How does a binder grip a surface that is both oily and acidic? This site on pyrroloquinoline quinone biosynthesis protein D, from Thermomonosporaceae, sets a strand beside helices and mixes phenylalanine and leucine with glutamate and aspartate. Hydrocarbon gains from being covered, while a carboxylate pays for losing its water, and a binder here has to accommodate both.

The target sequence: MTPESIPKRRTSVRARKFRGQLLVSIDEETFELSESAEFIFRGINGRRSVQEIGVLLAEKYAIPVDTAVEDVAELLDALARSDILEFPG

The starting binder, a nanobody of 118 residues: QVQLVETGGGLVQPGGSLKLSCAASGSISSRDAMGWYRQAPGKQRELVATMMHLGVINSEDSVKGRFTISRDNAKNTVYLQMNSLKPEDTAVYYCNAVVKGDSTEDYWGQGTQVTVSS

Computed backbone of the complex, before any changes:
Amino acid sequence: MTPESIPKRRTSVRARKFRGQLLVSIDEETFELSESAEFIFRGINGRRSVQEIGVLLAEKYAIPVDTAVEDVAELLDALARSDILEFPG
Amino acid sequence: QVQLVETGGGLVQPGGSLKLSCAASGSISSRDAMGWYRQAPGKQRELVATMMHLGVINSEDSVKGRFTISRDNAKNTVYLQMNSLKPEDTAVYYCNAVVKGDSTEDYWGQGTQVTVSS
């Protein structure tokens, strides 16, 4: 996906915390999200682009914006492959 | 441009353990996702577990708590520790890598047989 892509979570996705870790489930798959991956996931609201989520990640973790945008895009590509995301448009 | 070599399969009794290894070579980095799928006779290949760049793990619910994926980035090697094995875990286990380049490409190993028999 591109920095301009605007992800939205599918309504069938379930999320819960277990021992401080966010677990995200759809169908028979579960993703165990690291702390930074949780931050990215919680940034998805159907209005923020990948670029905008990347800027937030870069501020939170004090990393270069380009690196943060790549990290966001990679996570969201993986989530999209498991049918967790949809893209208006 | 990526080669995946699985080892560690074999025959084991129910309740037993095995550890699979998959060494990757070629144009692959620690940012590329690696993991395991399996295929039982007459069934479709299914996800077992994958590990992504940010330490994100995706796994099939039926193996959670029994199988643990880990990775040695220095060796580009992914492991699958399989505990509490059941006959229904019998399958060919395939290593997978999802490599980012001009386009995202999937690479597959040759597979290693895991047989759990009582």
């Amino acid at each position: 996906m591109t920095p301009e892509s605007i992800p939205k979570r599918r309504t069938s996705v379930r999320a819960r915390k277990f021992r401080g870790q966010l677990l995200v489930s759809i169908d028979e798959e579960t993703f165990e999200l690291s702390e930074s991956a949780e931050f990215i996931f919680r940034g998805i609201n159907g209005r923020r682009s990948v670029q905008e989520i990347g800027v937030l990640l870069a501020e939170k973790y004090a990393i270069p914006v380009d690196t943060a945008v790549e990290d966001v895009a990679e996570l969201l590509d993986a989530l999209a492959r498991s049918d967790i995301l949809e893209f208006p448009g | 441009q990526v080669q995946l070599v699985e080892t560690g399969g074999g025959l084991v009794q129910p309740g037993g353990s095995l550890k699979l290894s998959c060494a990757a070579s070629g144009s692959i980095s620690s940012r590329d996702a690696m993991g395991w799928y399996r295929q039982a006779p007459g069934k479709q290949r299914e996800l077992v577990a994958t590990m992504m760049h940010l330490g994100v793990i995706n796994s099939e619910d039926s193996v959670k708590g029994r199988f643990t994926i880990s990775r040695d980035n220095a060796k580009n090697t992914v492991y699958l520790q399989m505990n509490s094995l059941k006959p229904e875990d019998t399958a060919v286990y395939y290593c997978n890598a999802v490599v980012k380049g001009d386009s995202t490409e999937d690479y597959w190993g040759q597979g290693t047989q895991v047989t759990v028999s009582s």

All structures and outcomes here were computed, and none has been checked by experiment. Numbering runs sequentially along each chain, without an antibody scheme. Each swap was made in the best binder so far, called the working design.

Ile57→Arg, in the binder's CDR2, yielded a looser predicted binder. Isoleucine had paired its backbone with target Glu32 and rested against that residue. Arginine might seem a natural partner for glutamate, but this design had no reliable docked position, so no new contacts could explain the loss. Ile57 stayed.

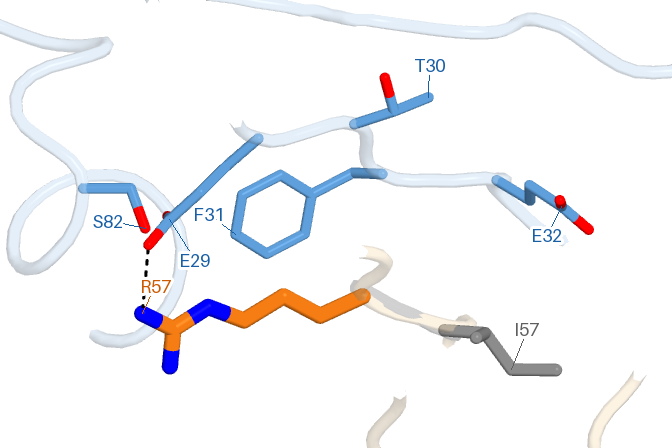
Ile57→Arg, with the old side chain in gray, the new one in orange, and target Glu29, Thr30, Phe31, Glu32 and Ser82 in blue. The close-ups each come from a single predicted structure, whose polar contacts are dashed; the text goes by what most predictions agree on, which may be fewer bonds.

With Asn58→Gln, next along CDR2, the binder was predicted to outperform the working design. Asparagine had hydrogen-bonded to target Glu29 and leaned on Phe31. Glutamine, the same amide on a longer stalk, did both and also reached target Ser82. That reach may have outweighed the loss of a salt bridge between binder Lys100 and target Glu74. Gln58 was carried forward.

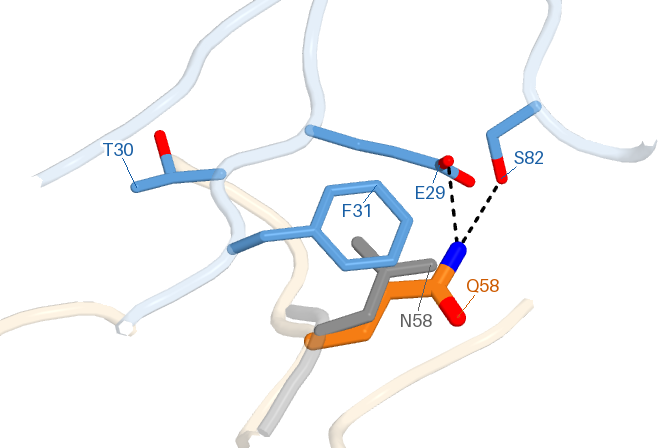
Asn58→Gln beside target Glu29, Thr30, Phe31 and Ser82.

Val56→Lys, also in CDR2, shifted predicted binding sharply for the worse. Valine had nestled among target Phe31, Leu33 and Leu75, whereas lysine made backbone hydrogen bonds with target Ser34. The whole binder moved: its Met52 left target Phe31 and Ala78 for Glu74 and Leu75, its Arg31 lost Glu74, and its Tyr37 found Arg81. The oily patch probably could not house a long, charged side chain, and the swap was dropped.

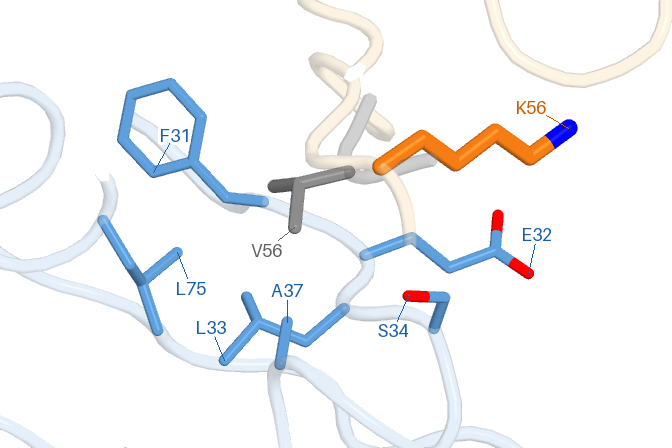
Val56→Lys among target Phe31, Leu33, Ser34 and Leu75.

Relative to the working design, Leu54→Tyr made the modelled interaction far weaker. This CDR2 leucine had lain against target Asp71 while its backbone hydrogen-bonded to Ser34. With tyrosine, no trustworthy complex emerged. The ring may have been too bulky, and leucine remained.

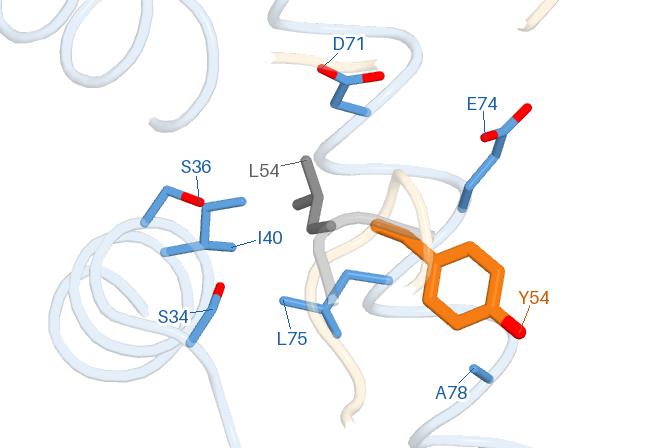
Leu54→Tyr near target Ser34, Ile40, Asp71 and Leu75.

Gln58→Val gave a binder expected to hold much more loosely. Glutamine had linked target Glu29 and Ser82 while touching Phe31. Valine's short, branched side chain cannot form those hydrogen bonds, but the binder could not be placed with confidence, so shape and polarity were both possible causes. The working design kept Gln58.

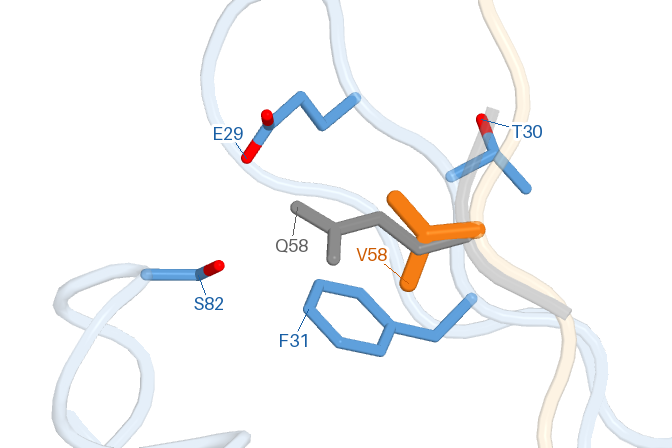
Gln58→Val with target Glu29, Thr30, Phe31 and Ser82.

The design carrying Arg31→Asn, in CDR1, fell far short of the working design in the prediction. Arginine had formed salt bridges with Glu70, Asp71 and Glu74 on a target helix. Asparagine is shorter and neutral, and it left no dependable docking from which to tell whether charge was the reason. The swap was discarded.

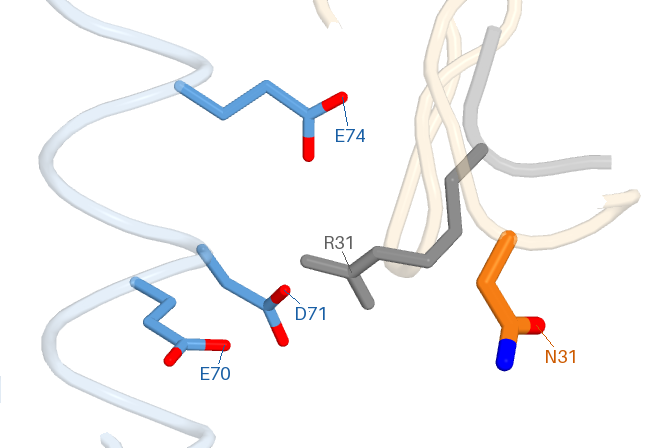
Arg31→Asn facing target Glu70, Asp71 and Glu74.

Leu54→Ala, placed in the working design, moved computed binding steeply downward and left the binder's position uncertain. Alanine lacks most of the hydrocarbon that had met target Asp71. With both a larger and a smaller residue faring badly, leucine's particular shape seemed to matter, and it stayed.

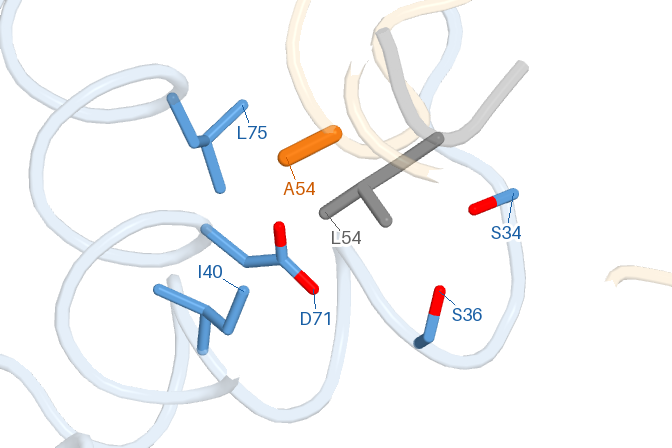
Leu54→Ala near target Ser34, Ser36, Ile40, Asp71 and Leu75.

Arg31→Gln made the predicted interaction neither stronger nor weaker. The salt bridges to target Glu70, Asp71 and Glu74 vanished and glutamine found no lasting partner, though binder His53 now touched Glu74. The bridges were apparently dispensable, perhaps because exposed charges are already well served by water. Lost charge alone therefore could not explain the asparagine result. With nothing gained, Arg31 was retained.

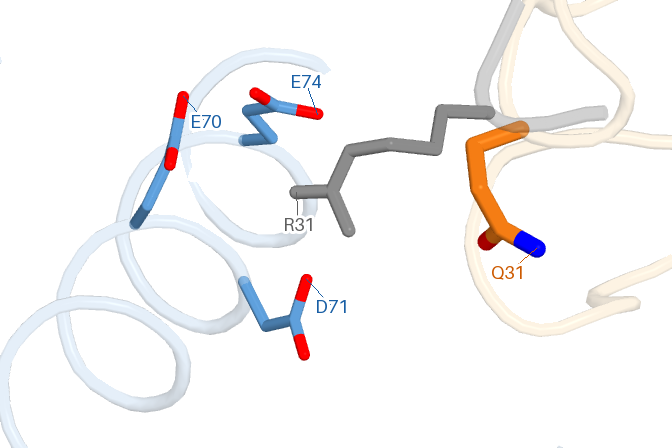
Arg31→Gln facing target Glu70, Asp71 and Glu74.

Met52→Leu, in CDR2, yielded a tighter predicted binder. Methionine had touched target Phe31 and Ala78, and leucine in this model touched only Phe31, so the contacts did not explain the gain. One possibility is that the less flexible leucine gave up less freedom on binding. Leu52 joined Gln58 in the working design.

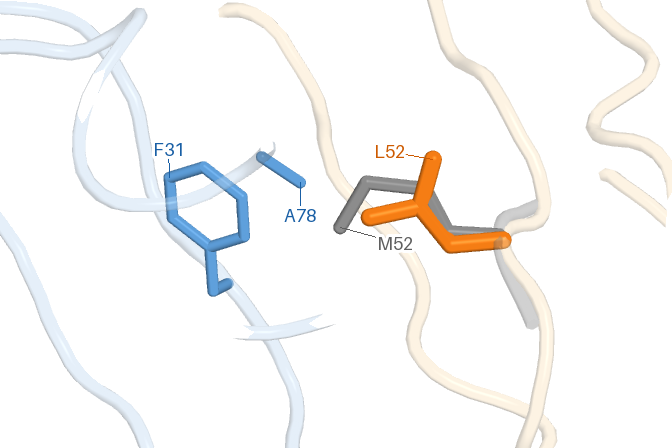
Met52→Leu beside target Phe31 and Ala78.

With Gln58→Leu, the binder was predicted to underperform the working design by a wide margin. Leucine is close to glutamine in size but has no amide to offer target Glu29 and Ser82. Those bonds may have helped anchor this version of the binder, though no convincing bound arrangement emerged to confirm it. Glutamine stayed.

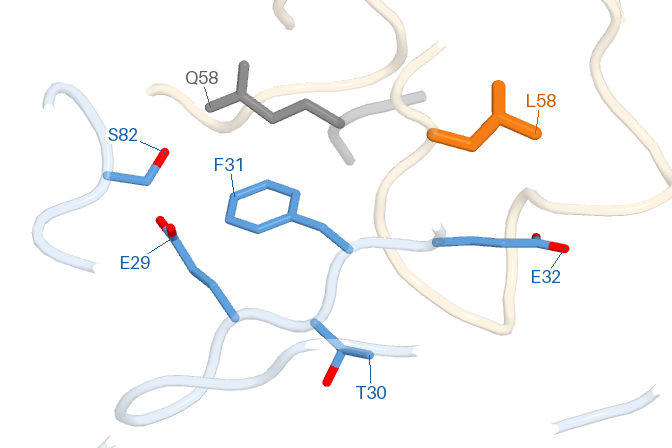
Gln58→Leu with target Glu29, Thr30, Phe31, Glu32 and Ser82.

His53→Ile, in CDR2, shifted modelled binding favorably. Histidine had hydrogen-bonded to target Asp71. Isoleucine gave up that bond and lay across Asp71, Glu74 and Leu75 on the target helix. Even acidic side chains have hydrocarbon stems, and covering these along with a neighboring leucine was plausibly worth more than the polar contact. Ile53 was carried forward.

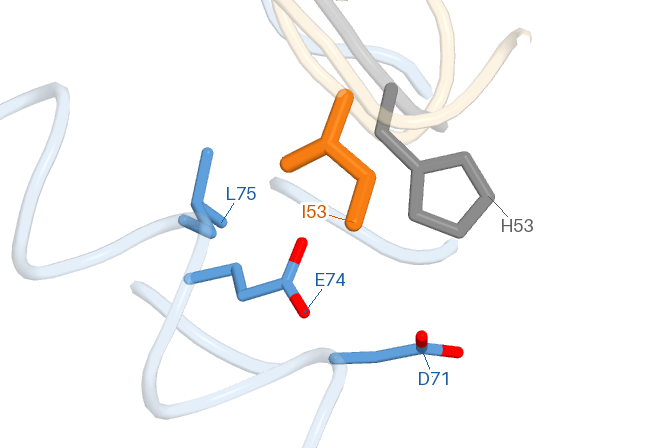
His53→Ile against target Asp71, Glu74 and Leu75.

Relative to this updated working design, a repeat of Gln58→Leu left the predicted interaction about as strong as before. Leucine kept the contact with target Phe31 and lost the hydrogen bonds to Glu29 and Ser82. Only binder Ile53 distinguished this design from the earlier attempt, which suggests that better packing on the helix made those bonds less necessary. The cost of a swap can depend on the rest of the interface. Gln58 was kept.

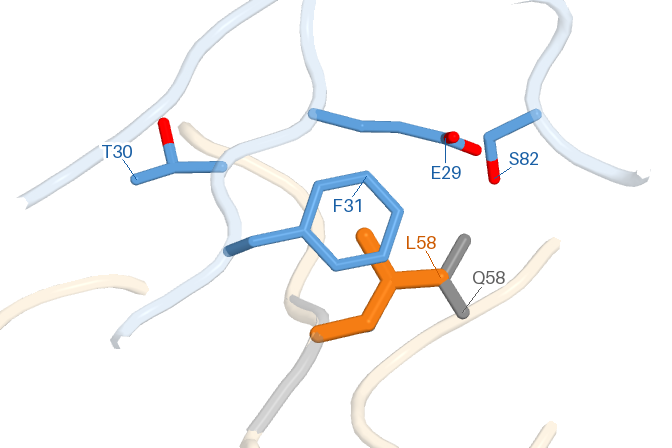
Gln58→Leu with target Glu29, Thr30, Phe31 and Ser82.

Asp102→Glu, in CDR3, yielded a binder predicted to be equivalent to the working design. Neither acid made a persistent contact with the target, so the extra length presumably had little to act on. Binder Leu54 lost its contact with target Asp71 at no evident cost. The swap was not adopted.

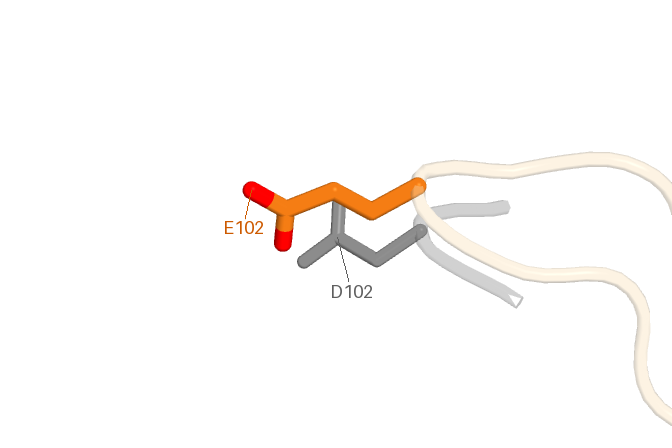
Asp102→Glu, with no target residue near enough to be drawn.

The Ile53→Phe design performed like the working design in the prediction. The ring covered the same target residues, Asp71, Glu74 and Leu75, while its neighbors adjusted. Binder Leu54 traded target Asp71 for Leu75, binder Val56 lost Leu75, and binder Arg31 lost its bridge to Glu70. The position seemed to accept a larger hydrophobic group without profiting from it, and Ile53 remained.

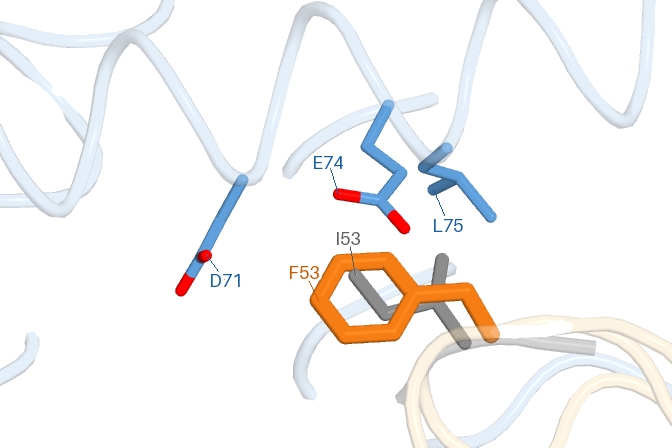
Ile53→Phe against target Asp71, Glu74 and Leu75.

Leu54→Pro, placed in the working design, caused a large unfavorable shift in predicted binding. The backbone hydrogen bond to target Ser34 and the packing against Asp71 both disappeared. Binder Gly55 picked up Ser34, but binder Val56 and Ile57 lost their packing against target Phe31 and Glu32, respectively. Proline has no backbone NH and restricts the chain's angles, so it probably distorted this stretch of CDR2. Leucine stayed.

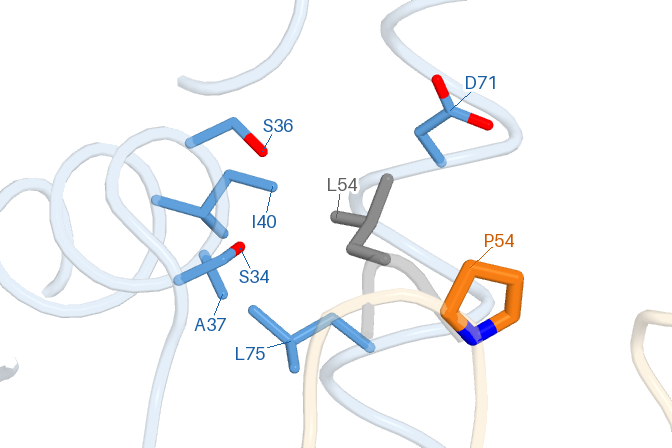
Leu54→Pro near target Ser34, Ala37, Asp71 and Leu75.

Compared with the working design, Arg31→Tyr made the computed interaction much weaker. Arginine's bridges to target Glu70, Asp71 and Glu74 were gone, tyrosine held on to nothing in their place, and binder Asp32 now sat close to target Glu74. Since glutamine had been tolerated earlier, repulsion between these acids or a poor fit of the ring was a likelier cause than the missing bridges alone. Arg31 was retained.

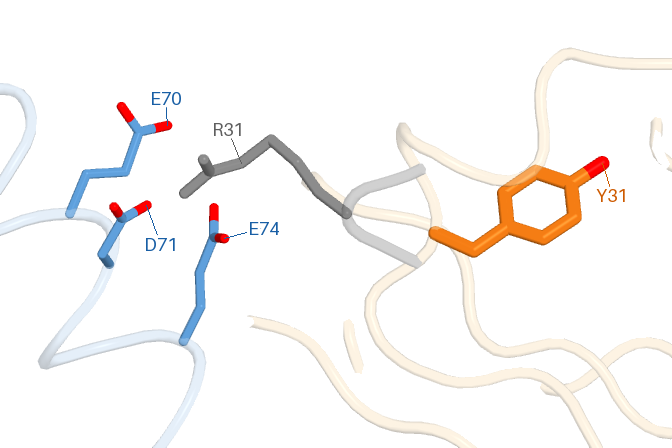
Arg31→Tyr facing target Glu70, Asp71 and Glu74.

Ser59→Asn, in CDR2, gave a binder expected to match the working design. Backbone pairing with target Thr30 survived, and asparagine added a hydrogen bond to target Glu32. The new bond may only have repaid the cost of displacing water. Serine stayed.

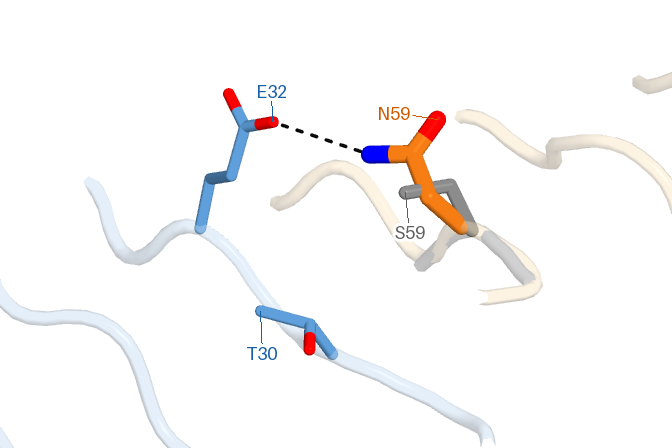
Ser59→Asn beside target Thr30 and Glu32.

With Val56→His, the binder was predicted to trail far behind the working design. Valine had fitted against target Phe31, Leu33 and Leu75, while the histidine design found no well-defined place on the target. Like lysine, histidine was probably too large or too polar for that patch, and it was dropped.

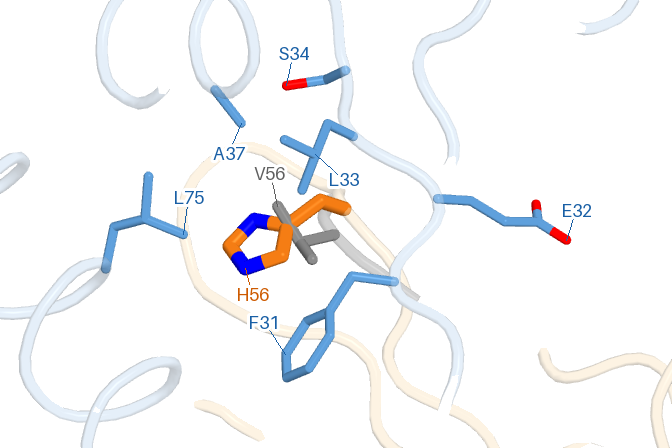
Val56→His among target Phe31, Leu33, Ala37 and Leu75.

Val56→Ile shifted predicted binding heavily for the worse. Isoleucine kept target Phe31, Leu33 and Leu75 and also reached Ala37, while binder Leu54 moved from target Asp71 to Leu75. Those contacts did not obviously account for so large a loss. Still, every replacement tried here was bigger than valine, which suggests a pocket with no room for even one more carbon. Val56 remained.

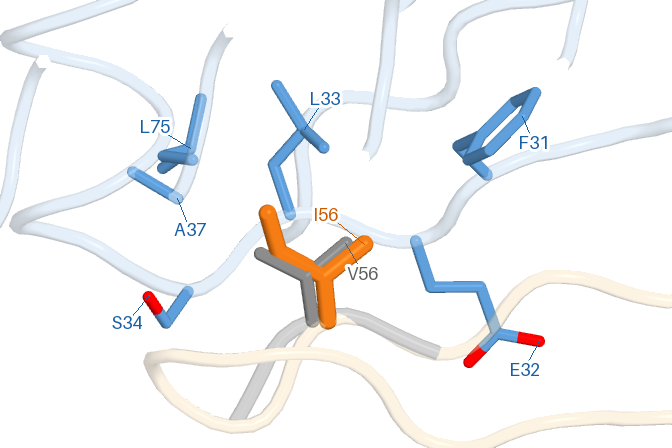
Val56→Ile among target Phe31, Leu33, Ala37 and Leu75.

The best design overall combined Met52→Leu, His53→Ile and Asn58→Gln, all in CDR2. It was predicted to bind far better than the starting nanobody, and its interface was modelled with confidence.

Its sequence: QVQLVETGGGLVQPGGSLKLSCAASGSISSRDAMGWYRQAPGKQRELVATMLILGVIQSEDSVKGRFTISRDNAKNTVYLQMNSLKPEDTAVYYCNAVVKGDSTEDYWGQGTQVTVSS

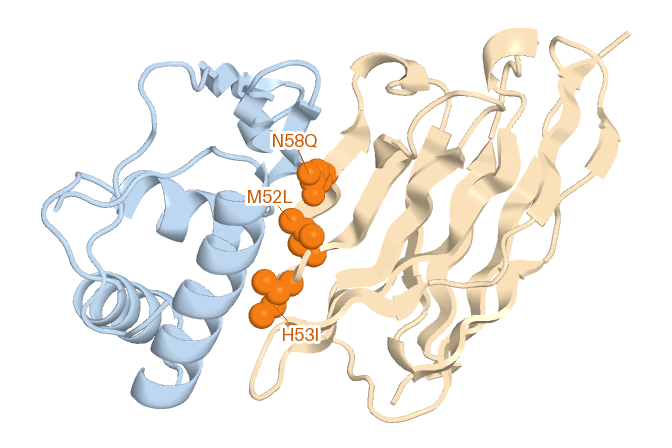
The whole final complex, with the target in pale blue, the binder in pale orange, and the side chains that differ from the start as orange spheres.

For this target, the predictions favored a binder that laid CDR2 along the strand and presented close-fitting hydrophobic side chains to the patch beside it. Binder Ile57, Ser59 and framework Asp61 paired backbone to backbone with target Glu32, Thr30 and Glu28, respectively. Binder position 52 did better with leucine, which met target Phe31 and Ala78 in the final model, and position 53 with isoleucine or phenylalanine against the helix. Position 58 favored glutamine, long enough to link target Glu29 and Ser82, although leucine served as well once Ile53 was present. At binder position 31, arginine or glutamine was acceptable, while asparagine and tyrosine were costly.

The strictest preferences were for the binder's Leu54 and Val56. The predictions argued against tyrosine, alanine or proline at 54, anything larger than valine at 56, and arginine at 57. For all the acid on this surface, neither added positive charge helped, and the models favored side chains of the right size and shape on an undisturbed backbone.